Client: The target is a NIPSNAP domain-containing protein from Pseudomonadota: MIIEQRTYTVKPGAVPAYLDFYMREAMEVQKRHLPNMIGYFSTEFGTLNQIIHMWGYADLDERARCRAELYADPAWQTAVKKLLEMIEVMESKILVPAPFSPIQ

The starting nanobody, numbered sequentially, is: QVQLQESGGGLVQPGGSLRLSCAASGTTLSEHANGWYRQAPGKERELVASINEDDYTVYAESVEGRFTISRDNVKNTLYLQMNSLKPEDTAMYYCRDRSHRSWGQGTQVTVSS

Folding the sequences together gives this model.
Amino acid sequence: MIIEQRTYTVKPGAVPAYLDFYMREAMEVQKRHLPNMIGYFSTEFGTLNQIIHMWGYADLDERARCRAELYADPAWQTAVKKLLEMIEVMESKILVPAPFSPIQ
Amino acid sequence: QVQLQESGGGLVQPGGSLRLSCAASGTTLSEHANGWYRQAPGKERELVASINEDDYTVYAESVEGRFTISRDNVKNTLYLQMNSLKPEDTAMYYCRDRSHRSWGQGTQVTVSS
């Protein structure tokens, strides 16, 4: 399994609004198409106003297929417009679990 | 570091077309989400179009079907093709690589007869 970690920096003070909107309008649509939400977090200390979320895939081909299906869904197109308005910085990393990691 | 240079704005009549360019240095646009934003006088800056690292695009409803975002990975340049321009498209247009927070100076688009 590979893990994609996405880190978003949102506008100052926007984390509660982002998470509320995500829960109500985006989460079920995204989970319909993406197979494995590992976690969805916001920062309490350190670099503030960040959302950090992680998704598992078998490989990069599965990631590509799942994300293509996601972006073809009109409900996702509607939801992601609103999310993108709140997001200032976006980063993504593909992670490979170490042999001793409890998540494999 | 990251430098973004917008160009291609100008004065155009309603129904006309313009193509905006954004040359990037200090970043690789294909590795990040990028976007075009605009700010009309007295209004907040708004997202116009976005393209992500997988080349999926999202458009504001006001421009969907008329504007097209694209990226040339060889030239490291972001584009906005604007067709069927309307007076309400008049604004300062900015590009952004979402790996950083800074904004460029923008390019002015003015649509009037």

Consultant: All structures and outcomes here are computed predictions, untested by experiment.

Client: Binder S99 and H100, in CDR3, graze target V89 and its neighbours. True or false: S to I at position 99 with H to Q at position 100 would cost binding.

Consultant: True, predicted binding falls sharply, with no reliable pose. Such light contacts don't explain it; perhaps the loop's shape suffers.

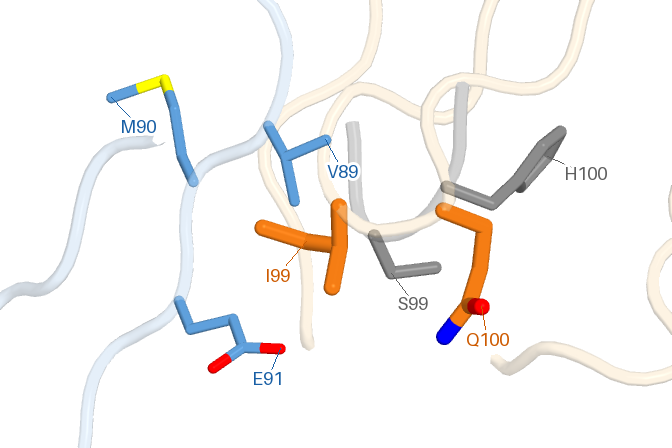
Positions 99 (S to I) and 100 (H to Q), overlaid on the starting pose near target V89, M90 and E91, with old side chains gray, new orange and target blue. Only one of the repeated predictions is pictured each time, with dashes for its possible hydrogen bonds; the description keeps to bonds found in a majority of the models.

Client: Binder E53, in CDR2, pairs with target R6 but sits near like-charged E4; binder R101 pairs with target E88 and packs against V89. Does E to Y at position 53 with R to Y at position 101 help or harm?

Consultant: It harms predicted binding greatly, leaving no dependable pose. Losing two salt bridges is the likely cause.

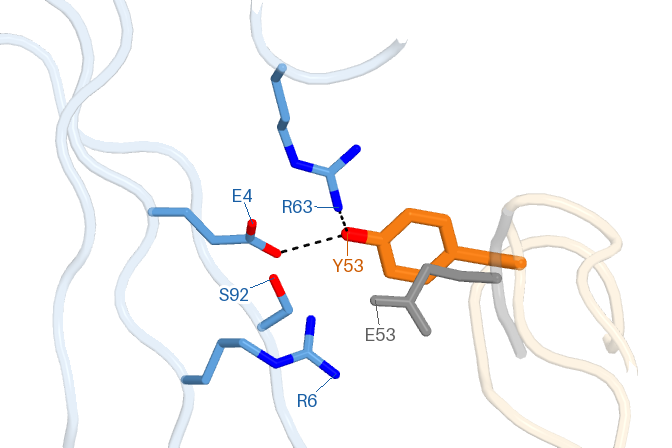
E to Y at position 53, beside target E4, R6, R63 and S92.

Client: Binder D54 forms salt bridges with target R63 and R67. Is binding better or worse with D to Q at position 54?

Consultant: Worse, in the prediction. Q54 only hydrogen-bonds to target R67, suggesting that these helix arginines want a negative partner.

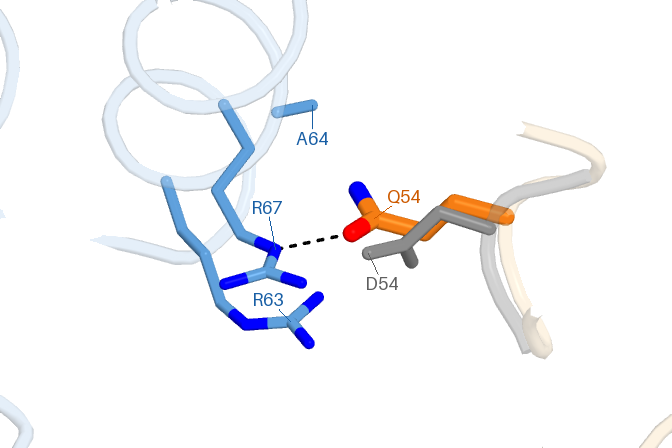
D to Q at position 54, beside target R63, A64 and R67.

Client: Binder R98 hydrogen-bonds to the target backbone at L84, I87 and M90, and packs against L84 and M90; binder S99 makes light contact. Does R to W at position 98 with S to T at position 99 improve recognition?

Consultant: No, predicted recognition is far worse, and no convincing pose emerges. Tryptophan may be too bulky, or branching at 99 may strain the loop.

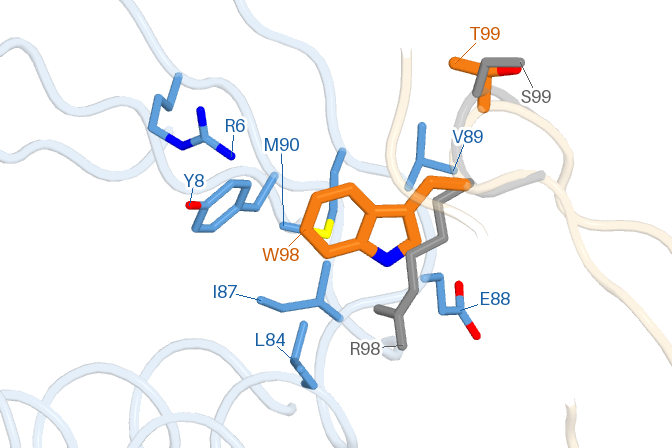
Positions 98 (R to W) and 99 (S to T), overlaid on the starting pose near target L84, I87 and M90.

Client: Binder V58 rests against target V80, K81 and L84; binder R96 packs against target E88 and hydrogen-bonds to its backbone. Is V to F at position 58 with R to Q at position 96 worth pursuing?

Consultant: No, it is expected to bind far worse, with no trustworthy pose. The ring may crowd the target helix, or glutamine may fall short of E88.

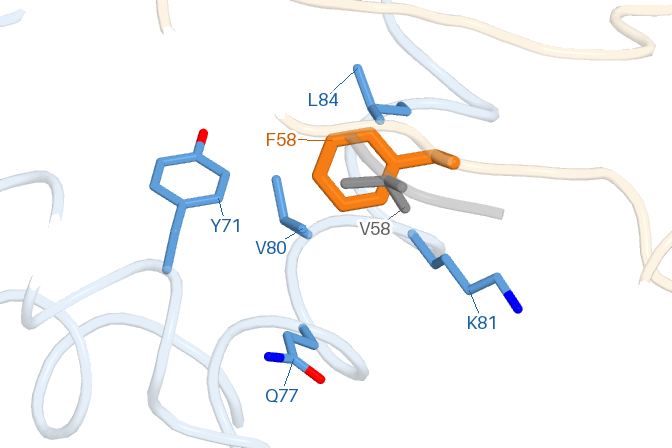
V to F at position 58, beside target V80, K81 and L84.

Client: Binder H100 brushes target E88 and V89. Claim: H to I at position 100 makes a better binder. Agree or disagree?

Consultant: Disagree; predicted binding is about equal. I100 is just as peripheral, so the starting design remains the current lead.

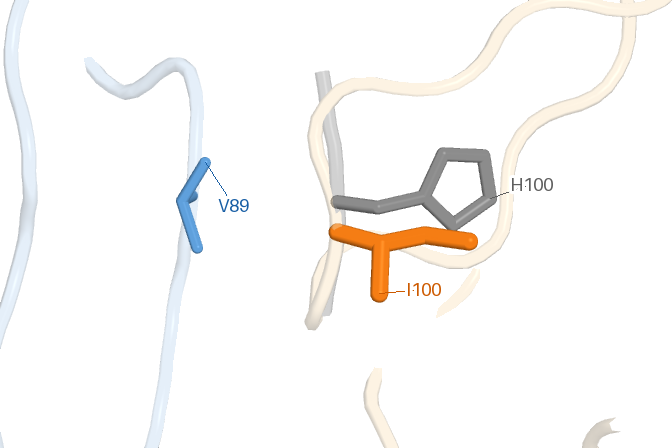
H to I at position 100, near target V89.

Client: Binder Y56 lies against target R67, A68 and Y71, hydrogen-bonding to A68's backbone, while binder E53 pairs with target R6. True or false: E to P at position 53 with Y to H at position 56 would cost binding.

Consultant: True, predicted binding drops. P53 has no lasting contact, and H56 packs only against target A68 and Y71. Binder N52 gains a hydrogen bond to target Y71, but binder D54 loses target R63. Weaker charge pairing is a plausible cause.

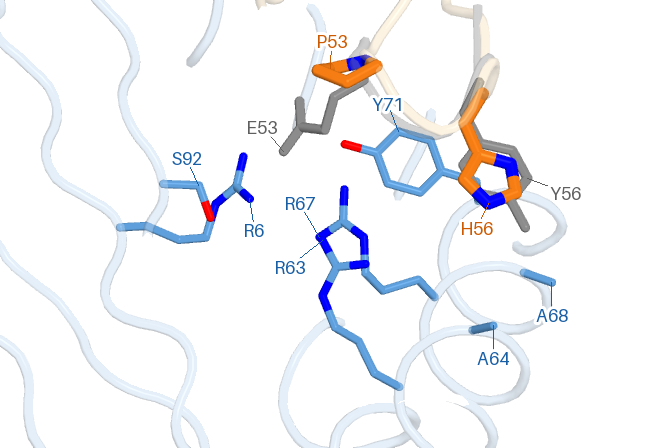
Positions 53 (E to P) and 56 (Y to H), near target R6, R67, A68 and Y71.

Client: Binder Y59's backbone hydrogen-bonds to target K81, and binder H100 sits at the rim. Does Y to H at position 59 with H to Q at position 100 help or harm?

Consultant: It helps predicted binding, and this variant becomes the current lead. Both positions keep their contacts, while binder R96 and R98 stop packing against target E88 and L84, respectively. The contacts don't explain the gain.

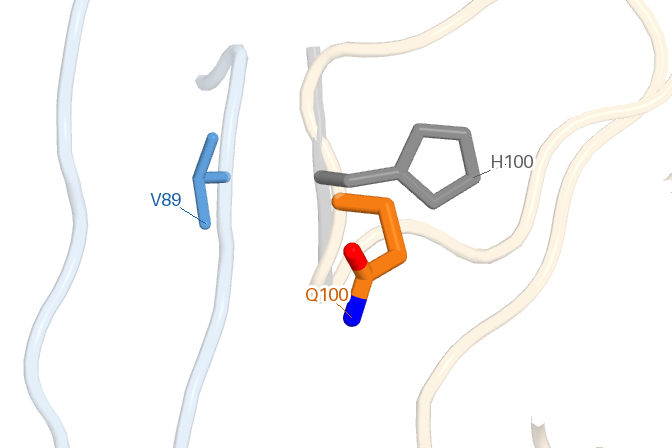
H to Q at position 100, near target V89.

Client: Binder Y56 still packs against target R67, A68 and Y71. Is Y to H at position 56 alone better or worse than the current lead?

Consultant: Better, as modelled, so it carries forward. H56 keeps those partners, binder T57's backbone gains a hydrogen bond to target Q77, and binder V58 reaches target Y71. A smaller ring may let CDR2 settle closer. That casts suspicion on P53 in the earlier pair.

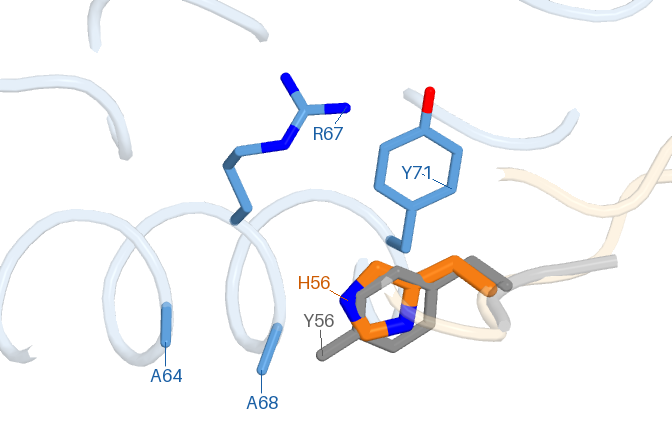
Y to H at position 56, beside target R67, A68 and Y71.

Client: Binder S50 skims target L84, and binder H56 covers that same helix patch. Does S to T at position 50 with H to L at position 56 improve recognition?

Consultant: Yes, predicted recognition improves, and both replacements join the current lead. The contacts are unchanged. Leucine may better suit the greasy surface of target A68, Y71 and R67's stem, though T50 could contribute.

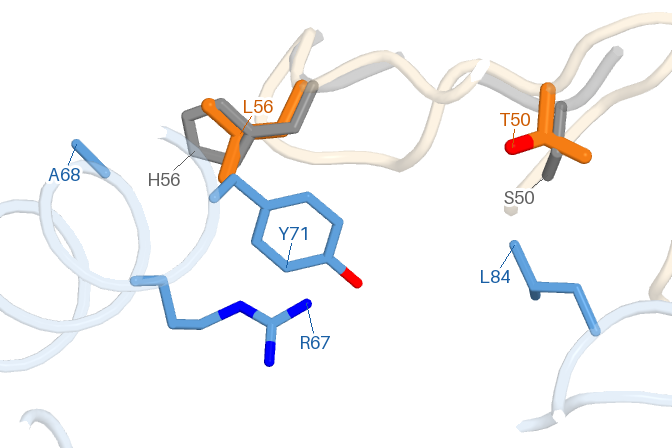
Positions 50 (S to T) and 56 (H to L), near target R67, A68, Y71 and L84.

Client: Binder D54 bridges target R63 and R67, and binder T57's backbone bonds to target Q77. Is D to E at position 54 with T to L at position 57 worth pursuing?

Consultant: No, it is predicted to bind worse. Those bonds survive and E54 adds packing against target R67, so the contacts offer no explanation.

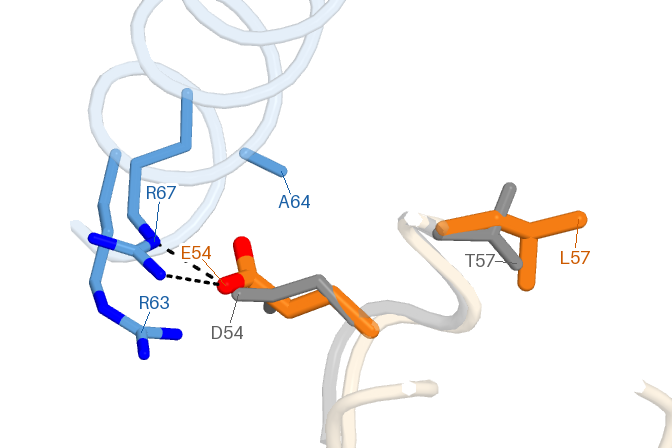
Positions 54 (D to E) and 57 (T to L), with target R63, A64 and R67.

Client: Binder V58 nestles among target Y71, V80, K81 and L84. Claim: V to A at position 58 beats the current lead. Agree or disagree?

Consultant: Disagree; computed binding is far worse. A58 only grazes target Q77, V80 and L84. Binder T50 now packs against target L84, but alanine probably leaves this hydrophobic site underfilled.

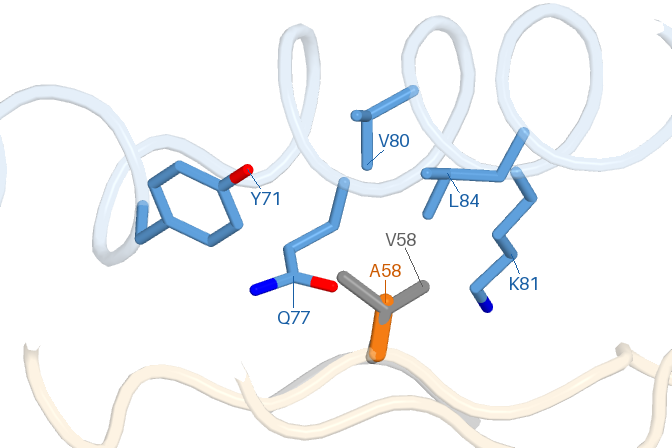
V to A at position 58, beside target Y71, V80, K81 and L84.

Client: Binder A33, in CDR1, brushes target M90, and binder H59's backbone bonds to target K81. True or false: A to D at position 33 with H to Y at position 59 would cost binding.

Consultant: False; predicted binding holds about level. D33 packs against target M90 and Y59 keeps the bond. Binder R98 and R101 gain packing on target E88, but binder R101 leaves target V89 and binder E64 loses its salt bridge to target K81. These shifts may cancel; the current lead stays.

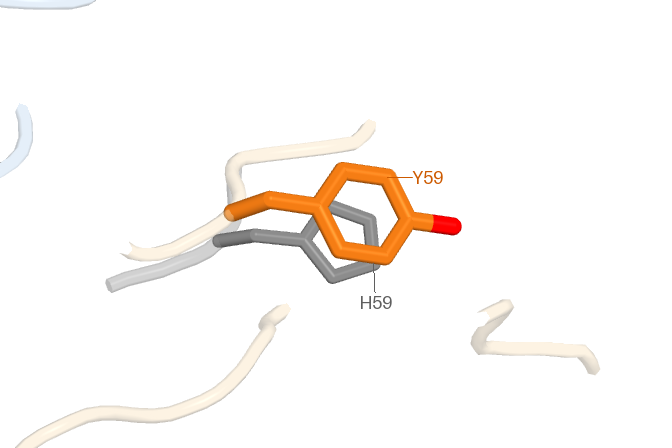
H to Y at position 59, with no target residue near enough to draw.

Client: Binder R98 bonds to the target backbone at L84, I87 and M90; binder Q100 grazes target E88 and V89. Does R to L at position 98 with Q to M at position 100 help or harm?

Consultant: Neither, in the prediction, so neither is kept. L98 loses the first two bonds but retains backbone pairing and packing with target M90, which may matter more. M100 stays peripheral, and binder T50 packs against target L84.

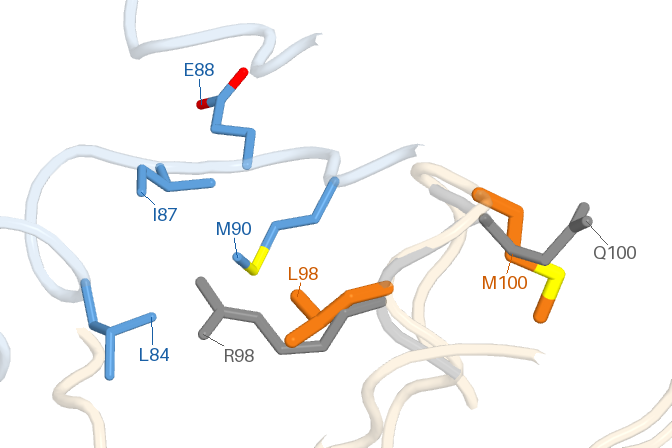
Positions 98 (R to L) and 100 (Q to M), near target L84, I87, E88 and M90.

Client: Binder D54 pairs with target R63 and R67, and binder R96 bonds to target E88's backbone. Is binding better or worse with D to Y at position 54 and R to N at position 96?

Consultant: Far worse, as modelled, with no credible pose. Losing the acid likely hurts, as it did with glutamine, and the shorter N96 may compound it.

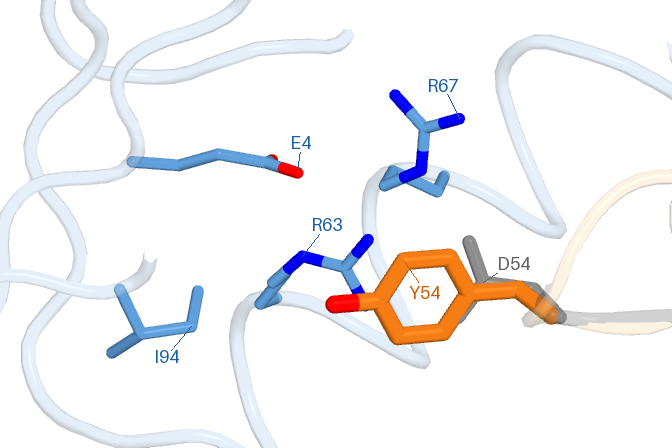
D to Y at position 54, overlaid on the current lead's pose near target R63 and R67.

Client: Binder E53 now pairs with target R6 and R63, and binder R98 holds target M90 and the nearby backbone. Does E to L at position 53 with R to N at position 98 improve recognition?

Consultant: No, predicted recognition collapses, and the pose is uncertain. Leucine cannot form salt bridges, and asparagine may pack poorly against target M90; either could be responsible.

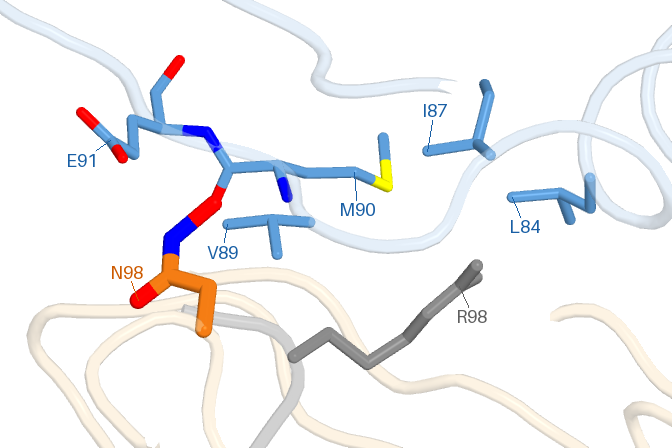
R to N at position 98, beside target L84, I87 and M90.

Client: Binder H59 contacts target K81 through its backbone. Is H to Y at position 59 alone worth pursuing?

Consultant: Not for binding, which is predicted to be about unchanged. Y59 only grazes target K81, so histidine and its backbone bond seem dispensable. The current lead stays.

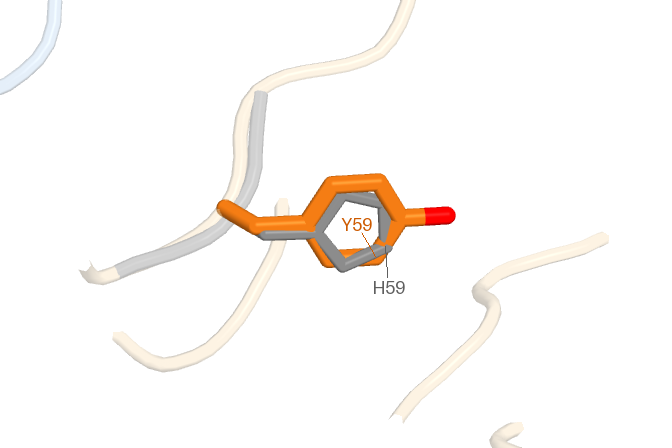
H to Y at position 59, with no target residue within drawing range.

Client: Which design is best overall, and what does this target want?

Consultant: The current lead, carrying T50, L56, H59 and Q100, has a confidently modelled interface and far better predicted binding than the start: QVQLQESGGGLVQPGGSLRLSCAASGTTLSEHANGWYRQAPGKERELVATINEDDLTVHAESVEGRFTISRDNVKNTLYLQMNSLKPEDTAMYYCRDRSQRSWGQGTQVTVSS

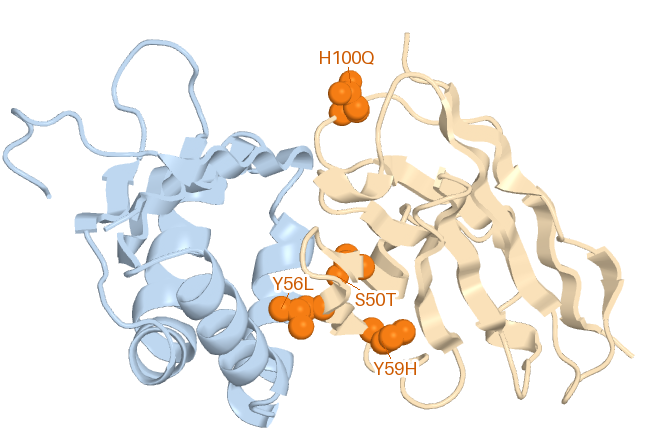
The whole final complex, target pale blue and binder pale orange, with changed side chains as orange spheres.

Consultant: The predictions favor acids at binder positions 53 and 54, facing target R6, R63 and R67. Against the target helices, they favor leucine or histidine over tyrosine at 56, and valine at 58.

In CDR3, position 98 needs to pair and pack with target M90, as arginine or leucine does. Arginines at 96 and 101, facing target E88, are safest kept, though neither is replaced alone. Positions 59 and 100 look tolerant.

Avoid neutralizing the acids or shrinking 58. Be wary of large aromatics at 58 or 98 and branched residues at 99, though that evidence comes only from paired replacements.